# Tuning a minibinder against carboxymuconolactone decarboxylase

The starting design is a 94-residue helical minibinder that rests its second, third and fourth helices against its target, carboxymuconolactone decarboxylase.

Starting design: GIPQVEKEFKKVYEEAAAKLKNENDKKIAEDMYELTVARIRNSTLSDEGLLEELFDYMTEAVNEAQMWATPQLQEAVKAFYEFFERKLEEARAS

Target: MELSPMELFQKEAPECAAAFNSLIQALIAREGLDQKTKQLIYIAMKTAMGDDRAVRAHLPMAKALGATREEMVDAVLLTLTVSGISGVLKVLPHIVEMYDTK

Predicted complex (target, then binder):
């Protein structure tokens, strides 16, 4: 049984991992944006970085908060203005897959 | 074979989902399960290649859940990860 990357981080630097988790919890607790909007922004940031694997993991989280297919697509399309087409082409099929499954 | 993997994964999902109380967590786990089943049914990869892809997905899912999800959802996602790790190890050992 291998440690996941986050578990390895926690083992190697438990105080840094605890601080990082506290930061995440503080960001979740902020009320300036609703949780759906936070997830859509995070998905857009990861799309811009080309990190479609992180996006795949977050799509169900955003959908559970009520994000529609159109909202997901728009969030991803905005990244064309800063990062070009590469991330968008990686991520759009994952959105289609999620909303077209069953 | 792969049909047996799908059947066994359904049991893992059902056991994990039964422990979830939060409705958003249940929706997330259900969507993950349905996506995984769709990937299994629609794959053109070899059995090992499919299991590698599914394990890669579950690795990212565990990592993101450990940062962003409730502890209960983290546990469910970890169970999915452990299942596909076992199946990939079994496929490589044969």
């Amino acid at each position: 049984m291998e440690l996941s990357p986050m578990e390895l981080f926690q083992k190697e630097a438990p105080e840094c991992a605890a601080a990082f988790n506290s930061l995440i919890q503080a960001l979740i607790a902020r009320e300036g944006l609703d949780q759906k909007t936070k997830q859509l922004i995070y998905i857009a940031m990861k799309t811009a970085m080309g990190d479609d694997r992180a996006v795949r993991a977050h799509l169900p989280m955003a959908k559970a908060l009520g994000a529609t297919r159109e909202e997901m697509v728009d969030a991803v399309l905005l990244t064309l203005t800063v990062s070009g087409i590469s991330g968008v082409l990686k991520v759009l099929p994952h959105i289609v897959e999620m909303y077209d499954t069953k | 074979g792969i049909p047996q993997v799908e059947k066994e994964f359904k049991k893992v999902y059902e056991e994990a989902a039964a422990k979830l109380k939060n409705e958003n967590d249940k929706k997330i786990a259900e969507d993950m399960y349905e996506l995984t089943v769709a990937r299994i049914r629609n794959s053109t990869l070899s059995d090992e290649g499919l299991l590698e892809e599914l394990f890669d997905y579950m690795t990212e899912a565990v990592n993101e859940a450990q940062m962003w999800a409730t502890p209960q959802l983290q546990e469910a996602v970890k169970a999915f990860y452990e299942f596909f790790e076992r199946k990939l190890e079994e496929a490589r050992a044969s």

The binder's second helix covers target Pro60, Met61 and Ala64 and reaches target Glu97. Its third runs from target Arg53 past His58 to Phe20 and Ile24, while its fourth meets the target's N-terminus. All structures, and the effect of every mutation, are computed rather than measured. Each step mutates the best binder so far, called the parent.

## Step 1

What does p.Asp56Glu do in the third helix? It makes no clear difference in silico. The longer acid rests against target Arg53, where aspartate forms a salt bridge, suggesting that this bridge is dispensable.

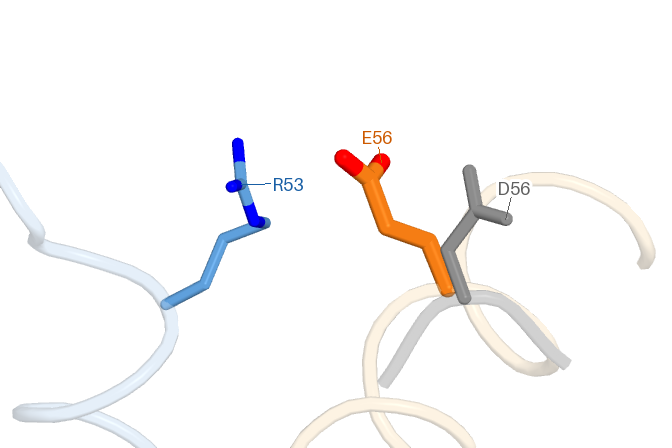
Binder p.Asp56Glu beside target Arg53, with the old side chain gray, the new one orange and the target's residues blue. Each close-up shows one of several predicted models, with close polar atoms joined by dashes; the discussion ignores those that don't recur across predictions.

## Step 2

How do p.Ala38Ile and p.Glu60Gln fare together? They are predicted to match the parent. In the second helix, the larger Ile38 lies against target Thr101 and Lys102. In the third, Gln60 stays on target Arg53 and removes a negative charge near target Asp51. Neither mutation is kept.

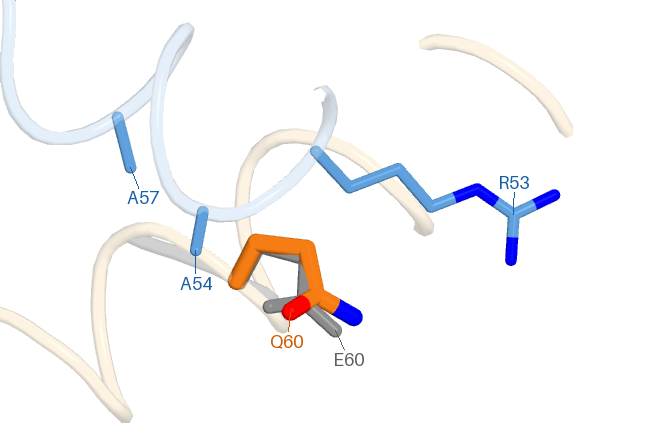
Binder p.Glu60Gln with target Arg53, Ala54 and Ala57.

## Step 3

Does p.Met32Leu matter in the second helix? Predicted affinity holds steady. Both hydrophobic side chains only graze target Pro60, so little changes at this position.

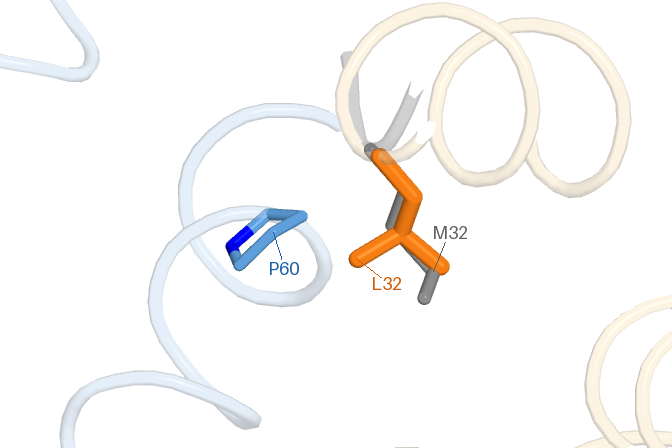
Binder p.Met32Leu near target Pro60.

## Step 4

What follows from p.Asp56Lys with p.Glu82Met? The pair is neutral in silico. Lys56 still touches target Arg53, although a salt bridge becomes a meeting of positive charges. In the fourth helix, Met82 meets target Met1 as glutamate does. The charge at position 56 seems to matter little.

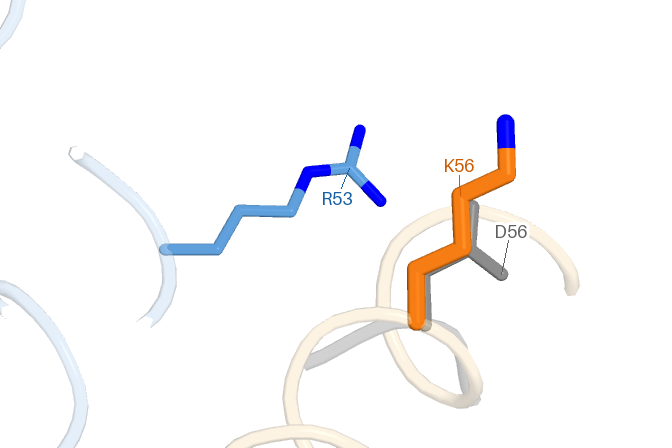
Binder p.Asp56Lys beside target Arg53.

## Step 5

What about p.Ile28Gln with p.Glu60Ser? This variant underperforms in silico. Polar Gln28, in the second helix, retains target Met61 and Ala64 but loses Pro60, while Ser60 stays against target Arg53. The nonpolar patch may prefer isoleucine, though either mutation could be responsible.

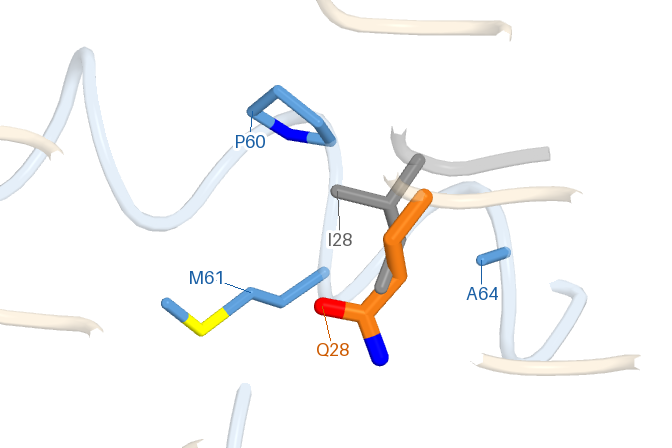
Binder p.Ile28Gln with target Pro60, Met61 and Ala64.

## Step 6

How does the third helix take p.Val62Asp? The mutation is expected to enhance affinity and joins the parent. Valine skims target Ser4, aspartate finds no consistent partner, and binder Glu85 loses its hydrogen bond to the backbone of target Glu2. These contacts do not explain the gain.

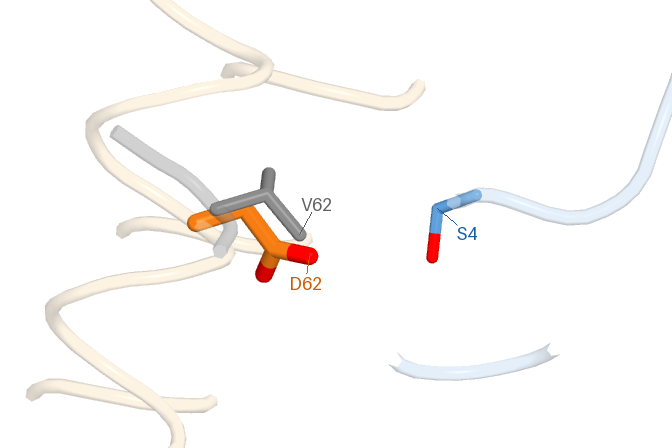
Binder p.Val62Asp near target Ser4.

## Step 7

What does p.Tyr81Trp do in the fourth helix? It leaves predicted affinity about the same. The larger ring rests more fully on target Ser4, but a small polar residue probably offers it little hydrophobic surface.

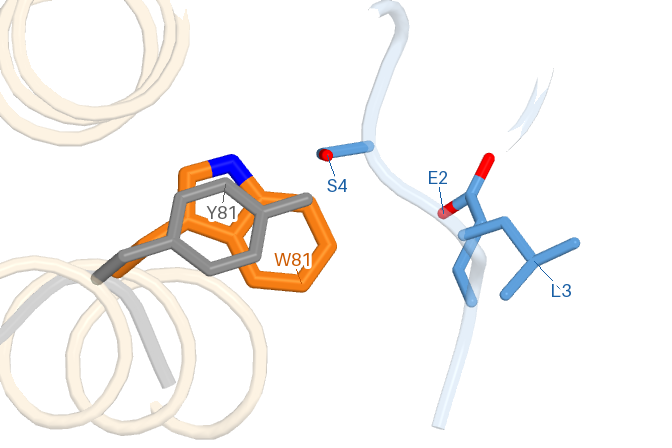
Binder p.Tyr81Trp with target Glu2, Leu3 and Ser4.

## Step 8

Do p.Leu35Ile and p.Glu89Lys change anything? The variant is level with the parent in silico. Ile35 preserves leucine's second-helix contacts with target Glu97, Met98 and Thr101. In the fourth helix, Lys89 gives up target Met1 and only brushes Glu2.

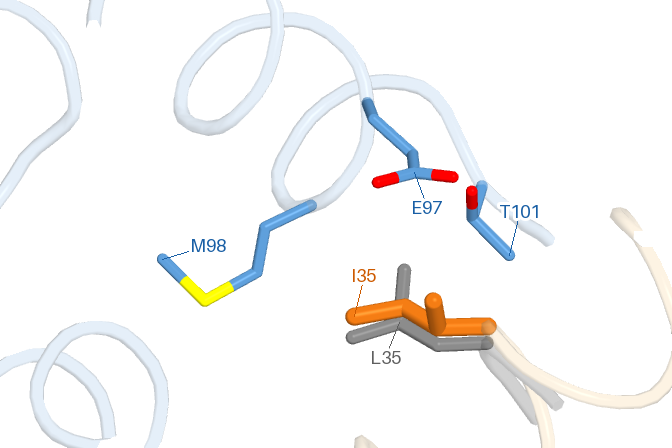
Binder p.Leu35Ile with target Glu97, Met98 and Thr101.

## Step 9

What happens with two new aromatics, p.Arg39Tyr and p.Glu64Trp? They are expected to reduce affinity sharply. In the second helix, Tyr39 leans on target Arg56 but forfeits the salt bridge to target Glu97. In the third, Trp64 presses against target His58 and Met61 without glutamate's hydrogen bonds to target Tyr42 and His58. Either loss could matter.

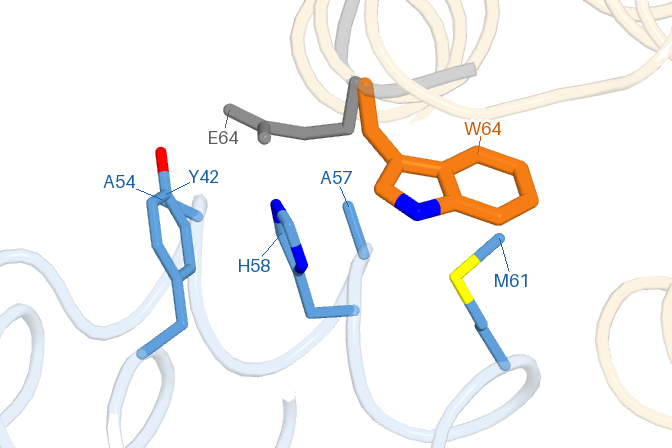
Binder p.Glu64Trp with target Tyr42, Ala54, Ala57, His58 and Met61.

## Step 10

And if p.Glu64Trp comes with p.Tyr81Thr? This pair also underperforms by a wide margin in silico. Trp64 now hydrogen-bonds to target His58 but lacks glutamate's contacts with target Tyr42, Ala54 and Ala57. Thr81 loses only a faint touch on target Ser4. The shared tryptophan is the likely cause, perhaps too bulky for this partly polar site, although it is never tested alone.

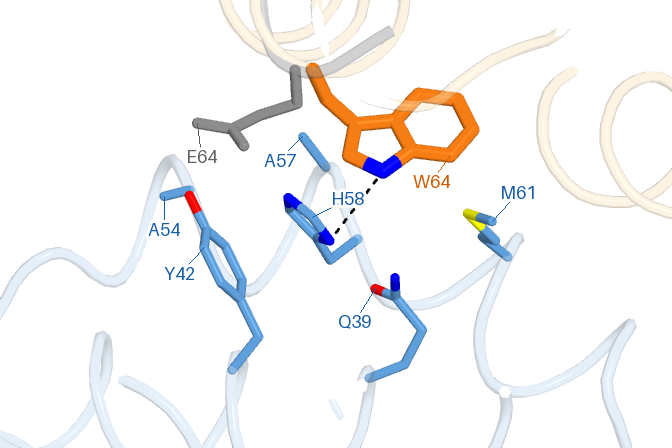
Binder p.Glu64Trp amid target Gln39, Tyr42, Ala54, Ala57, His58 and Met61.

## Step 11

What comes of p.Glu85Asp in the fourth helix? No real change is predicted. Glutamate lies against target Met1, whereas the shorter acid scarcely reaches target Met1 and Glu2, so this contact seems to contribute little.

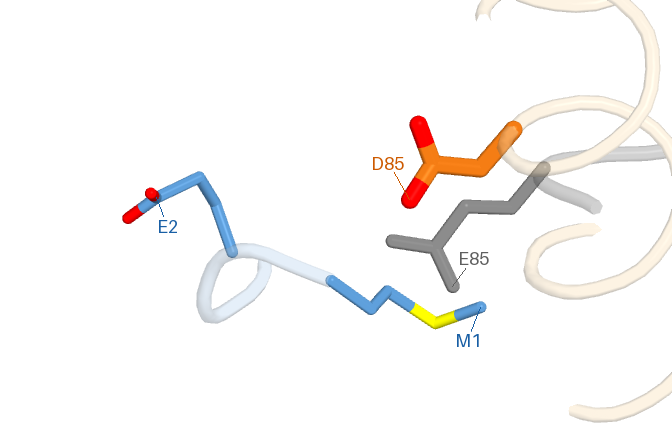
Binder p.Glu85Asp near target Met1 and Glu2.

## Step 12

How does the third helix respond to p.Glu60Gln with p.Asn63Ile? The variant outperforms the parent in silico, and both mutations carry forward. Gln60 keeps target Arg53 and Ala54 without placing an acid near target Asp51. Ile63 settles onto the nonpolar target Pro5 and Met6, which asparagine only grazes. Since the pair containing Gln60 in step 2 is neutral, isoleucine may matter more, but neither is isolated.

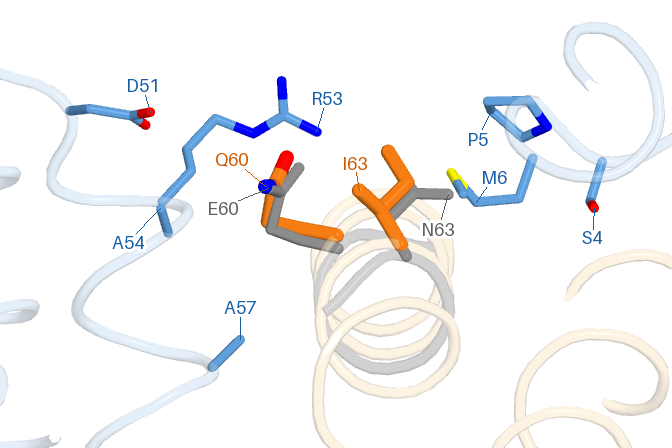
Binder p.Glu60Gln and p.Asn63Ile with target residues including Pro5, Met6, Asp51 and Arg53.

## Step 13

What does p.Arg39Met do alone? It is expected to hurt. Methionine lies along target Arg56 and removes a like-charge pairing, but sacrifices the salt bridge to target Glu97. Binder Leu35 also loses target Thr101, among other shifts. The losses apparently outweigh the relief in this parent.

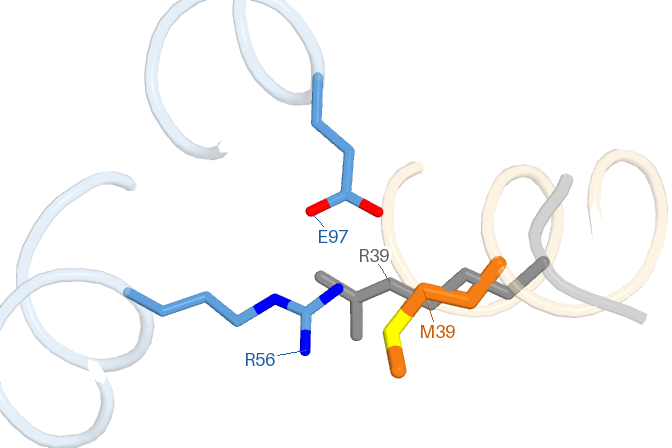
Binder p.Arg39Met with target Arg56 and Glu97.

## Step 14

And p.Arg39Met together with p.Asp31Asn? The pair is expected to help, and both enter the parent. Met39 again rests on target Arg56. Asn31, in the second helix, trades a salt bridge with target Lys63 for a hydrogen bond to the backbone of target Pro60, nestling against target Pro60, Lys63 and Met98.

Because Met39 alone underperforms, Asn31 earns the credit in this background. A plausible reason is that its amide can donate a hydrogen bond to a backbone carbonyl, which charged aspartate cannot.

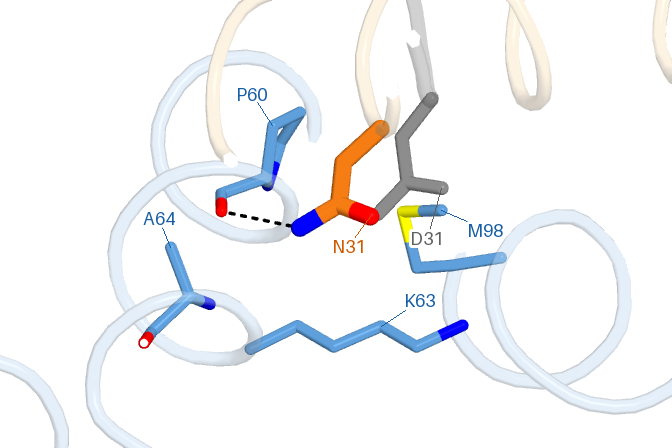
Binder p.Asp31Asn with target Pro60, Lys63, Ala64 and Met98.

## Step 15

How does p.Asn42Tyr fare in the second helix? It ties with the parent in silico. A hydrogen bond to target Thr101 gives way to packing against the same residue, apparently an even exchange.

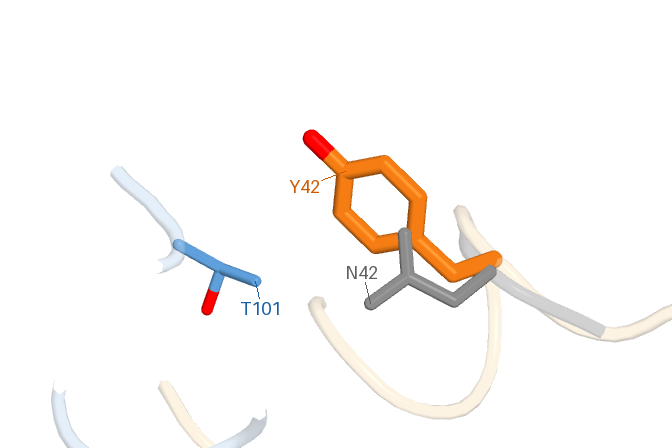
Binder p.Asn42Tyr beside target Thr101.

## Step 16

What about p.Met39Tyr with p.Tyr57Asn? Predicted affinity is essentially unchanged. Both positions remain against target Arg56, and Asn57, in the third helix, adds a hydrogen bond to target Arg53. This area seems to accept varied side chains.

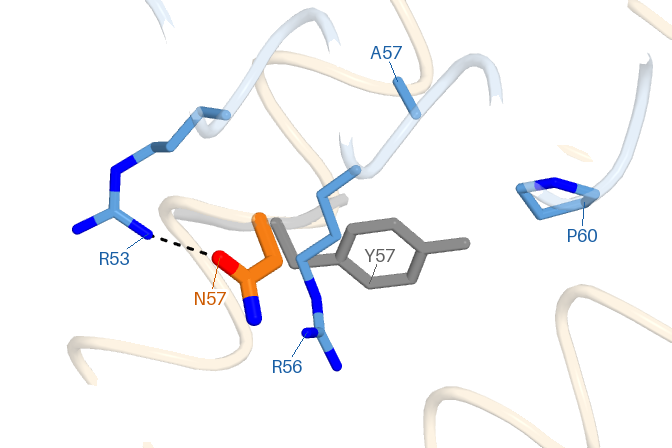
Binder p.Tyr57Asn with target Arg53, Arg56, Ala57 and Pro60.

## Step 17

What do p.Trp68Asn and p.Glu85Asn do together? They are expected to reduce affinity greatly. Trp68, in the third helix, sits among target Ile24, Ile28, Tyr42 and His58, and the small, polar asparagine holds none of them. Position 85 loses just a glancing contact with target Glu2. The missing ring is the likelier cause, though the mutations are not separated.

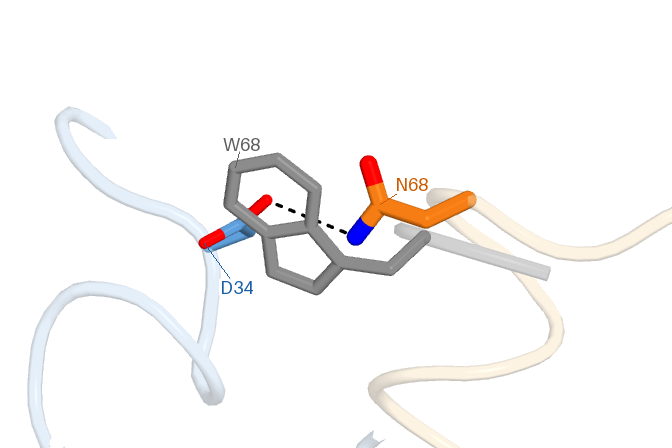
Binder p.Trp68Asn with target Asp34, the old binder superimposed on the new pose.

## Step 18

Does p.Phe55Tyr matter in the third helix? It has no evident effect in silico. Neither ring makes lasting contact with the target, so the added hydroxyl has no partner there.

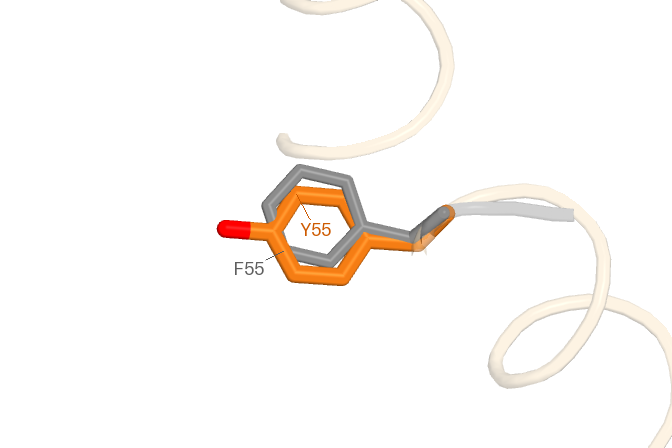
Binder p.Phe55Tyr, with no target residue close enough to draw.

## Step 19

What follows from p.Met39Tyr with p.Ala65Phe? The variant underperforms in silico. Tyr39 keeps target Arg56, reaches target Glu97 and hydrogen-bonds to target His94. In the third helix, Phe65 presses on target Met61, which alanine hardly reaches. Meanwhile, binder Leu35 and Thr59 lose target Pro60 and Pro5, respectively. As Tyr39 is tolerated in step 16, the bulky phenylalanine may be shifting the fit, but this remains uncertain.

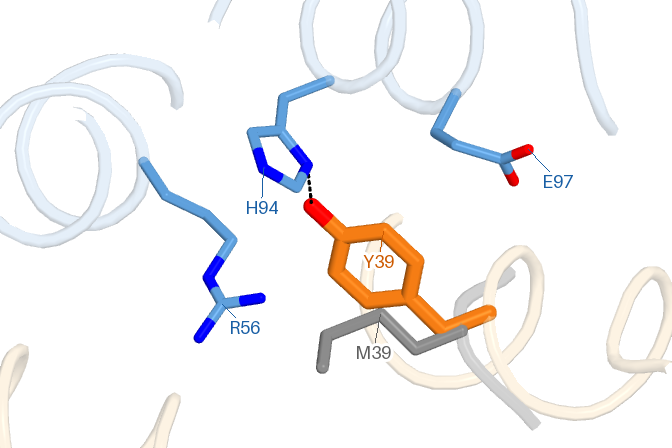
Binder p.Met39Tyr with target Arg56, His94 and Glu97.

## What this target wants

The best design is the one from step 14, carrying p.Asp31Asn, p.Arg39Met, p.Glu60Gln, p.Val62Asp and p.Asn63Ile. It far outperforms the start in silico, and its interface is predicted with confidence.

Final design: GIPQVEKEFKKVYEEAAAKLKNENDKKIAENMYELTVAMIRNSTLSDEGLLEELFDYMTQADIEAQMWATPQLQEAVKAFYEFFERKLEEARAS

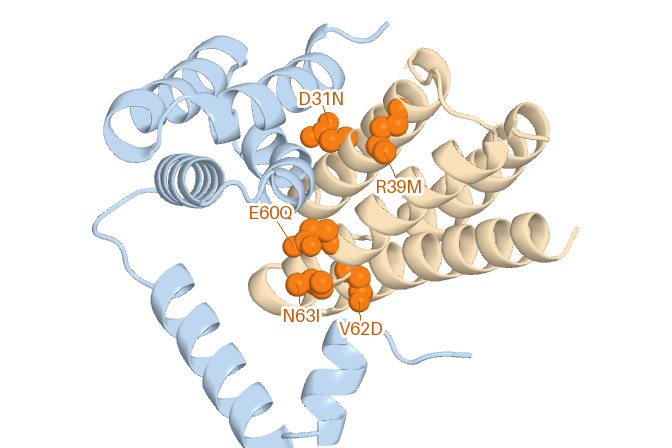
The final complex, with the target pale blue, the binder pale orange and side chains that differ from the start as orange spheres.

In the binder's third helix, the predictions favor a large aromatic at 68 against target Ile24, Ile28, Tyr42 and His58, and a glutamate at 64 that hydrogen-bonds to target His58. They also favor a hydrophobic residue at 63 on target Pro5 and Met6, paired with a neutral amide at 60. Aspartate is preferred to valine at 62 for unclear reasons, although it hydrogen-bonds to target Ser4 in the final model.

In the second helix, they favor nonpolar side chains at 28 and 35 around target Pro60, and a hydrogen-bond donor at 31 for that proline's backbone. The substitutions tried at binder position 56, and those made singly in the fourth helix, change little.

The predictions argue against methionine at 39 without Asn31 and, on the evidence of paired mutations, against a polar residue at 28, bulky rings at 64 or 65, and a small polar residue at 68.